The target was a DUF3768 domain-containing protein from Alphaproteobacteria.

Target sequence: MISTATETRLEAVAQLNDRCRQGFDRTAKIVMTRACLGALSNGTLASEAIAQAHVLQALRRYTFPADCPERDHGQFELSGETIHFRIDYYDASLEWGSEDPADASVTRRVLTLMLREDL

Starting minibinder sequence: RFRFRLRRRRDDGDEIYFEFRGDDGTYLSYTAYQEGDFIVKDIDHSDDLDFEIDVDDNEITITIEANGKEYTIIINLD

Computed backbone of the complex, before any changes:
Amino acid sequence: MISTATETRLEAVAQLNDRCRQGFDRTAKIVMTRACLGALSNGTLASEAIAQAHVLQALRRYTFPADCPERDHGQFELSGETIHFRIDYYDASLEWGSEDPADASVTRRVLTLMLREDL
Amino acid sequence: RFRFRLRRRRDDGDEIYFEFRGDDGTYLSYTAYQEGDFIVKDIDHSDDLDFEIDVDDNEITITIEANGKEYTIIINLD
Repeated sequence: MISTATETRLEAVAQLNDRCRQGFDRTAKIVMTRACLGALSNGTLASEAIAQAHVLQALRRYTFPADCPERDHGQFELSGETIHFRIDYYDASLEWGSEDPADASVTRRVLTLMLREDL
Repeated sequence: RFRFRLRRRRDDGDEIYFEFRGDDGTYLSYTAYQEGDFIVKDIDHSDDLDFEIDVDDNEITITIEANGKEYTIIINLD
């Protein structure tokens, strides 16, 4: 058993990651590779809008396994594709890593959506 | 009340824009645009807002809850 203070901090990080994944963190950036969008669409603007709405829906519905208590990465199936996501923690300028990912006032999150070949 | 725009931009690739504004200060906006090899997604919203997105075929349904009210926006892309 990890100490209670460590568990509280980890859960604080995970809750901030949940806010980011669900679209409620206005300081975060959500990005996806062009390959990821291309795999989910057919080149028309309409299909790209549908694909992006699907991705947001899937992110908001994602359920984490017990072995990811930080809730900072995962993968889901969408339209026959496996889509990966990862949250990285940066400082306010997006130049360096965050000093404290449990402190939203000093952290900007970047959630990246990728295909497996994007790594 | 809401705006939805799809635009093919010459130099920066495609843009998707959605904005909802209620008359009580409630707002939700989503902008997606290309930056280099990535599509950047900016989401902004008023405080104490909840929303849900449902997709069925070519129809996007956005449900917004704020200040004891519920709004439903339907975008059909057929």

All structures and binding effects described here, however plausible, were computed rather than measured.

The first candidate carried Gln34Tyr, replacing a glutamine in the binder's third strand that hydrogen-bonded to target Arg34 and lay against it. This mutation was expected to lower affinity sharply, and it was discarded. No reliable bound structure emerged, so the cause could only be inferred: a rigid aromatic ring may have fitted poorly where a flexible polar side chain had met the arginine.

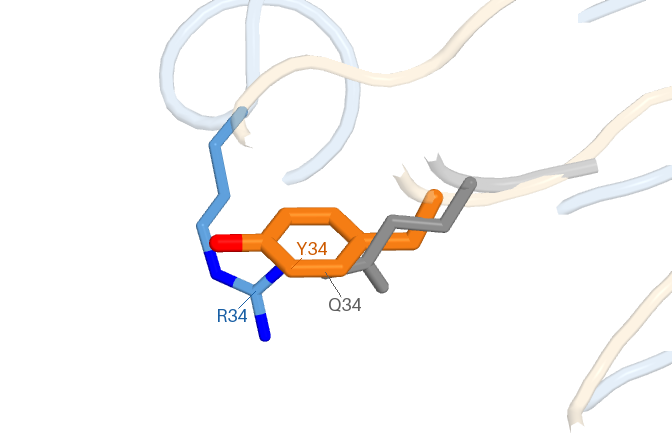
Binder mutation Gln34Tyr beside target Arg34, with the old side chain in gray, the new one in orange and the target residue in blue. Throughout, dashed lines are the polar contacts of just the one model drawn; some don't hold up in repeat predictions, and the text doesn't count them.

Asp47Glu lengthened a binder loop residue that formed a salt bridge with target Arg26. In this variant, the predicted interaction with the target was preserved, and the parent sequence, meaning the best design so far, stayed unchanged. Glutamate kept the bridge, and binder Tyr27 gained a hydrogen bond to the same arginine. The loop apparently accommodated a carboxylate at either length.

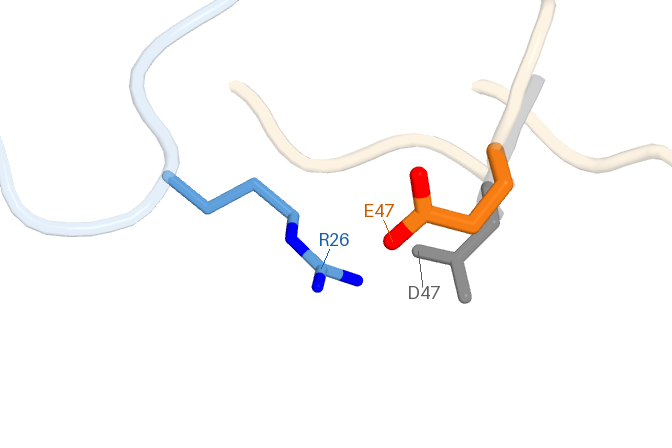
Binder mutation Asp47Glu with target Arg26.

Asp47Gln/Ile53Ser neutralized that same partner of target Arg26 and replaced a fifth-strand isoleucine, which rested on target Leu56 and hydrogen-bonded through its backbone to target Gln57. This candidate was predicted to bind far more loosely than the parent sequence and was dropped. It could not be placed on the target with confidence. Losing either the charge pair or the hydrophobic contact could have been costly, but their effects were not separated.

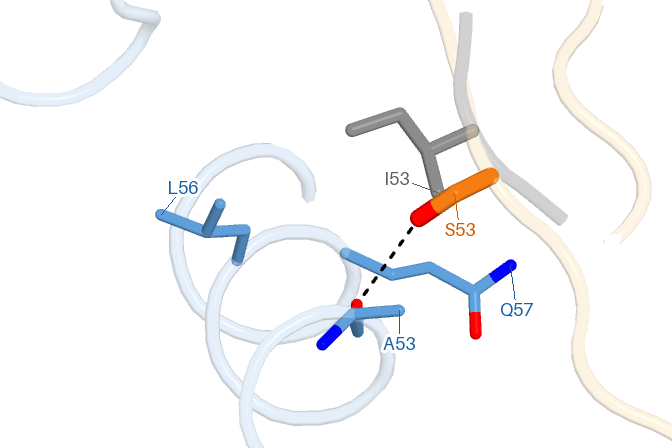
Binder mutation Ile53Ser with target Ala53, Leu56 and Gln57.

Ile16Arg/Phe38Arg altered the binder's second strand, where Ile16 touched target Ala49 and Gln52, and its fourth, where Phe38 covered target Val31 and Thr33. If both were introduced, the prediction ran, binding would weaken greatly, so neither was kept. Binder Arg16 formed a salt bridge with target Glu48 in place of the isoleucine's contacts, while Arg38 stayed over the same residues. Binder contacts with target Gly43, Leu45 and Gln52 were lost elsewhere. Charged groups probably suited these packing sites poorly, although neither mutation could be blamed alone.

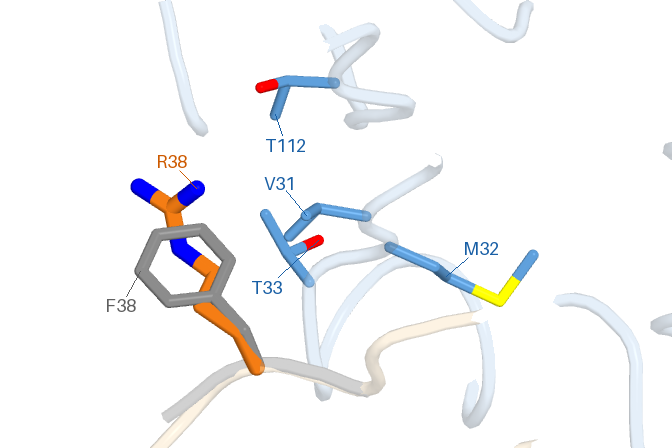
Binder mutation Phe38Arg with target Val31, Met32, Thr33 and Thr112.

Phe38Tyr added a hydroxyl to the binder ring lying over target Val31 and Thr33. The mutation was expected to leave affinity intact and was not carried forward. Tyrosine covered the same residues, suggesting that the ring supplied the useful surface and the hydroxyl mattered little.

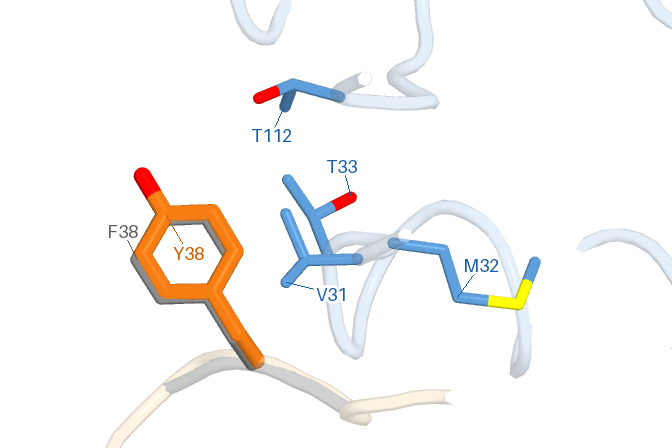
Binder mutation Phe38Tyr with target Val31, Met32, Thr33 and Thr112.

Gln34Glu placed a negative charge on the binder side chain that hydrogen-bonded to target Arg34. In this variant, the modelled interaction was about as strong as before, and the parent sequence was retained. Glutamate lay against the arginine and formed a salt bridge, while the backbone of binder Gly36 gained a hydrogen bond to it. The charge pair may only have repaid the cost of shedding water. Unlike tyrosine, glutamate also kept the shape of glutamine.

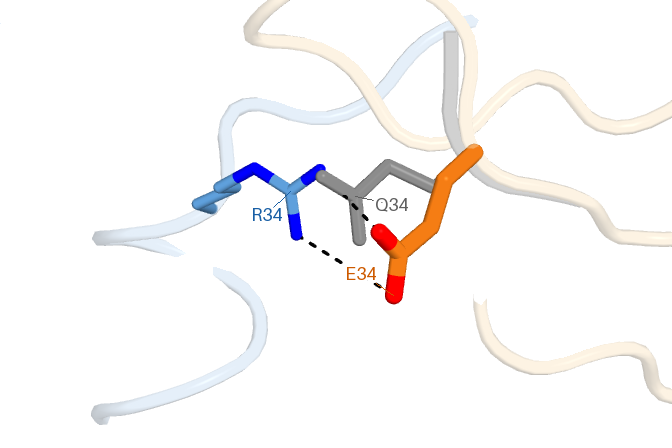
Binder mutation Gln34Glu with target Arg34.

Asp14Glu extended a second-strand binder residue that touched target Leu45 and sat near the like charge of target Glu48. This candidate was predicted to bind much like the parent sequence and was set aside. Glutamate made no persistent target contact, and binder Arg8 lost its hydrogen bond to the backbone of target Gly43. Reduced repulsion may have offset these losses.

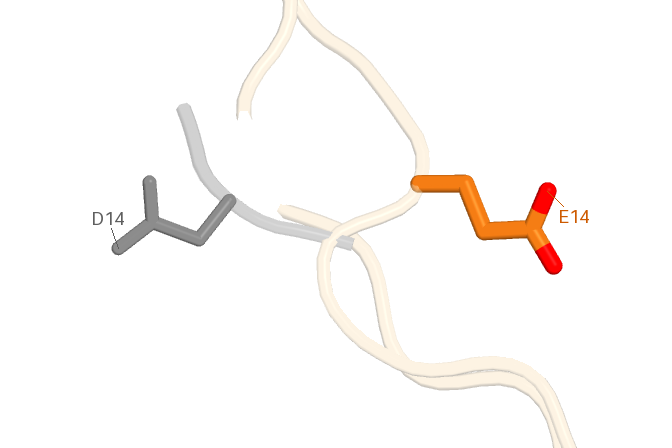
Binder mutation Asp14Glu, with the old binder superimposed on the new pose and no target residue near enough to draw.

Phe51Tyr modified a fifth-strand binder residue that lay against target Phe24 and Arg60 and hydrogen-bonded to the latter through its backbone. With this mutation introduced, binding was predicted to improve, and the candidate became the parent sequence. Tyrosine kept those contacts and added packing and a hydrogen bond against the backbone of target Gly23. Elsewhere, binder Arg8 gained a salt bridge with target Glu48. The likely advantage was a hydroxyl that could engage the target loop without sacrificing aromatic packing.

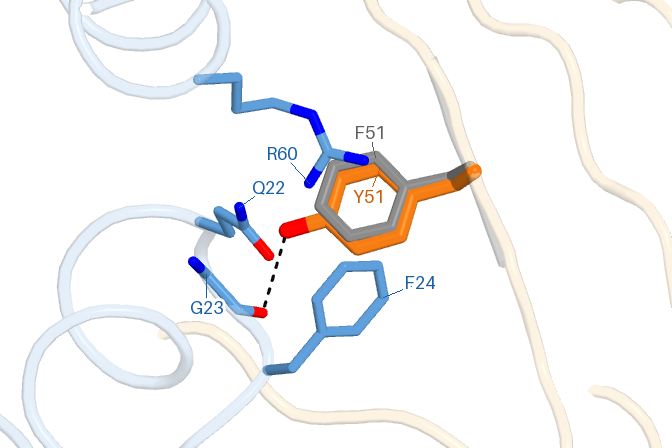
Binder mutation Phe51Tyr with target Gln22, Gly23, Phe24 and Arg60.

Arg8Trp/Asp47Gln replaced the binder's first-strand arginine, which engaged target Gly43, Leu45 and Glu48, together with the aspartate paired with target Arg26. The two mutations were expected to lower affinity and were rejected. Tryptophan only grazed target Leu45, and glutamine found no stable partner, although binder Tyr27 and Asp44 took up contacts with target Arg26. Lost charge complementarity was a plausible cause, but the share of each site remained unknown.

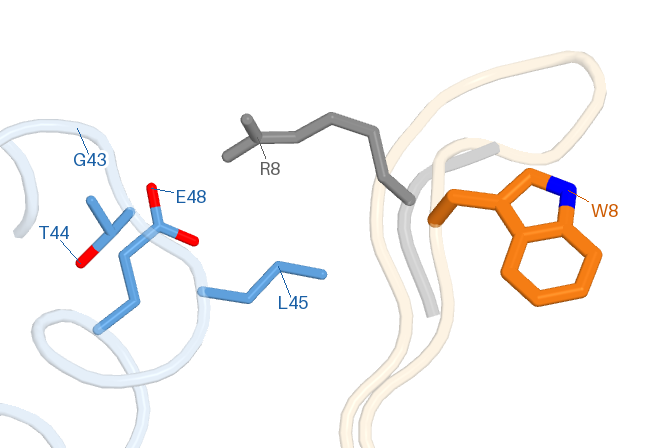
Binder mutation Arg8Trp with target Gly43, Thr44, Leu45 and Glu48.

Asp50His changed a fifth-strand binder residue that, in this parent sequence, only brushed target Phe24. In this variant, the predicted interaction was weakened, so aspartate stayed. Histidine made the same marginal contact, which did not explain the result. Elsewhere, binder Arg8 lost its salt bridge with target Glu48, and binder Asp44 gained one with target Arg26. Because binder Asp50 had paired with target Arg60 in the starting model, its negative charge may still have been useful.

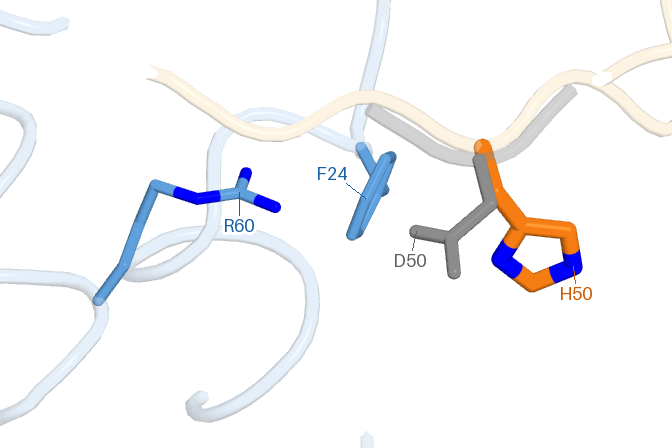
Binder mutation Asp50His with target Phe24 and Arg60.

Lys41Met replaced a fourth-strand binder lysine that shared a backbone hydrogen bond with target Ile30 and lay against target Ile30, Met32 and Gln52. This candidate was predicted to bind more tightly and became the parent sequence, with Tyr51 retained. Methionine preserved those contacts and also reached target Leu56. Among other shifts, binder Glu35 paired with target Lys29, and binder Tyr51 hydrogen-bonded to the backbone of target Gln22. A long, uncharged side chain probably suited this largely hydrophobic site between the target's strand and helix better than lysine did.

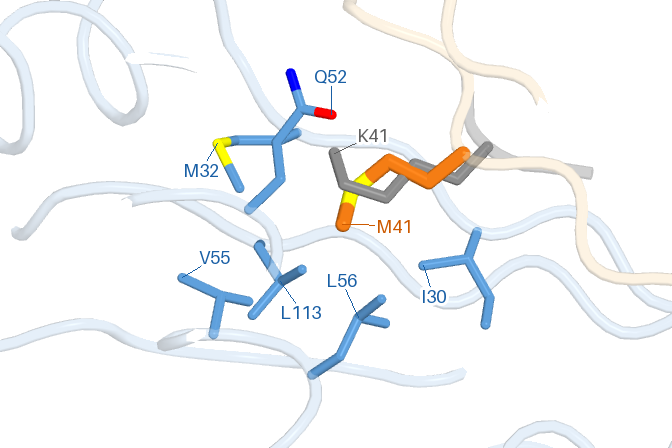
Binder mutation Lys41Met with target Ile30, Met32, Gln52, Val55, Leu56 and Leu113.

Ile39Phe/Tyr51Gln altered binder Ile39, which paired with the backbone of target Met32 and touched target Leu37, and binder Tyr51, which engaged target Gln22, Gly23, Phe24 and Arg60. If both were introduced, binding would weaken according to the prediction, and neither was adopted. Phenylalanine kept the isoleucine's contacts and added target Gln52. Glutamine still hydrogen-bonded to target Gly23, but lost the bond to Gln22 and the packing against Phe24 and Arg60. Binder His45 also lost its hold on target Phe24, as did binder Met41 on target Leu56. Removing the tyrosine ring was a plausible cause, though crowding by the new phenylalanine could not be excluded.

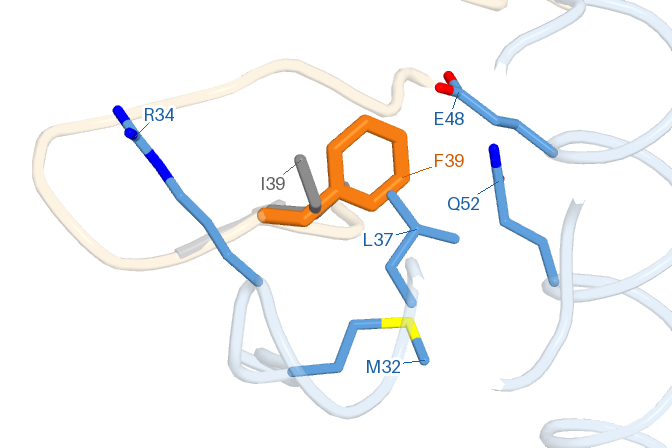
Binder mutation Ile39Phe with target Met32, Arg34, Leu37, Glu48 and Gln52.

Asp54Leu exchanged the binder's fifth-strand salt-bridge partner of target Arg61 for a hydrophobic residue. The mutation was expected to leave affinity about the same and was not retained. Leucine only skimmed target Gln57 and Arg61, and the backbone hydrogen bond to that glutamine passed from binder Ile53 to binder Val55. The salt bridge therefore seemed to contribute little, as is common for charge pairs exposed to water.

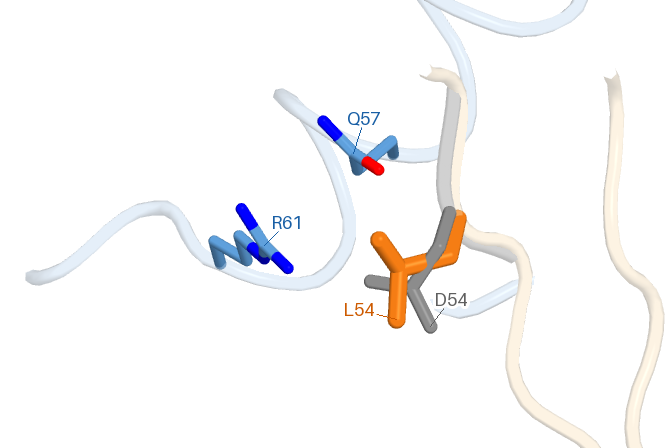
Binder mutation Asp54Leu with target Gln57 and Arg61.

Ile16Leu moved the branch point of a binder side chain that now rested on target Glu48 and Ala49. In this variant, the computed interaction was preserved, and the parent sequence kept its isoleucine. Leucine lay against target Ala49 and Gln52, suggesting that this helix face accepted either aliphatic shape.

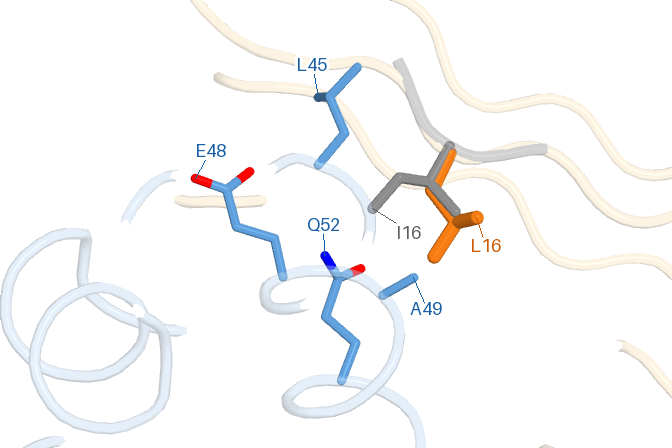
Binder mutation Ile16Leu with target Leu45, Glu48, Ala49 and Gln52.

Met41Asn put a short polar residue where the binder's methionine contacted target Ile30, Met32, Gln52 and Leu56. This candidate was predicted to bind more loosely, so methionine remained. Asparagine kept the backbone pairing and packing with target Ile30 and added a hydrogen bond to its backbone, but no longer reached the other residues. Together with the lysine comparison, this suggested that the site rewarded both length and nonpolar character, and that an extra hydrogen bond was no substitute.

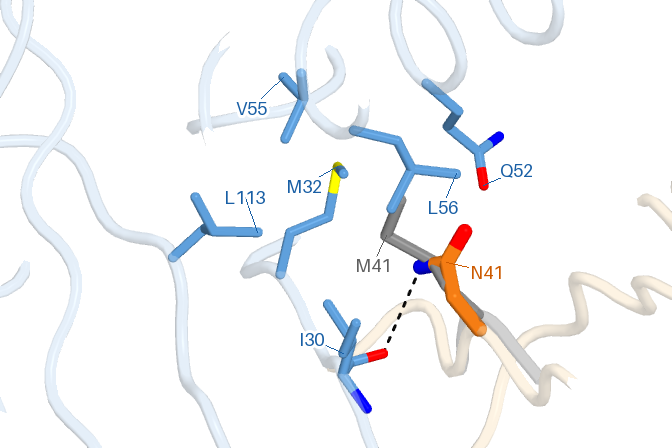
Binder mutation Met41Asn with target Ile30, Met32, Gln52, Val55, Leu56 and Leu113.

Leu6Met/Asp14Met changed binder Leu6, which lay in the first strand against target Leu45 and Ala46, and binder Asp14, which touched target Leu45 close to the acidic Glu48. With both introduced, binding was predicted to improve, and the pair was kept. Binder Met6 reproduced the leucine's contacts, while Met14 settled against target Glu48. Binder Arg8 regained its salt bridge with that glutamate as binder Ile16 lost contact with it, and binder Asp44 paired with target Arg26. Replacing charge repulsion with packing was a likely explanation, although neither mutation was tested alone.

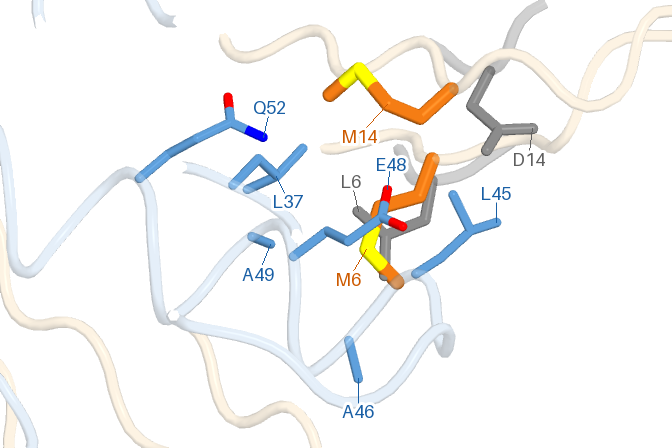
Binder mutations Leu6Met/Asp14Met with target Leu37, Leu45, Ala46, Glu48, Ala49 and Gln52.

The best design overall carried Leu6Met/Asp14Met/Lys41Met/Phe51Tyr. It was predicted to bind far better than the starting design, and its interface was modelled with confidence.

Final minibinder sequence: RFRFRMRRRRDDGMEIYFEFRGDDGTYLSYTAYQEGDFIVMDIDHSDDLDYEIDVDDNEITITIEANGKEYTIIINLD

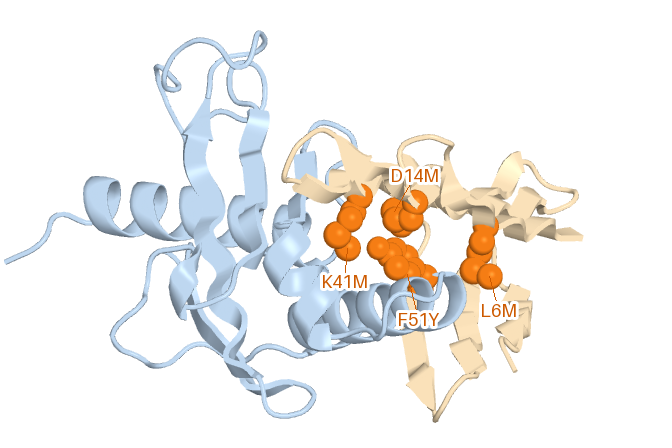
The whole final complex, with the target in pale blue, the binder in pale orange and the side chains that differ from the start as orange spheres.

Taken together, the predictions favored a binder whose fourth strand and adjoining loop paired with the target backbone at Ile30, Met32 and Arg34, with hydrophobic side chains covering the neighboring helix. The clearest preferences were for a long nonpolar residue at binder position 41, reaching target Met32 and Leu56, and for tyrosine at position 51, combining ring packing against target Phe24 and Arg60 with hydrogen bonding to the nearby backbone. Methionines at binder positions 6 and 14 were favored jointly, leaving Arg8 rather than an acid beside target Glu48.

Elsewhere in the binder, predicted affinity was maintained with glutamine or glutamate at position 34, phenylalanine or tyrosine at 38, isoleucine or leucine at 16 and either acid at 47, while the charge at 54 was dispensable. The predictions argued against tyrosine at 34, histidine at 50 and a short polar residue at 41. On the evidence of paired mutations only, they also disfavored arginines at packing positions 16 and 38, removing the acid at 47 together with Arg8 or Ile53, and enlarging position 39 while giving up the ring at 51.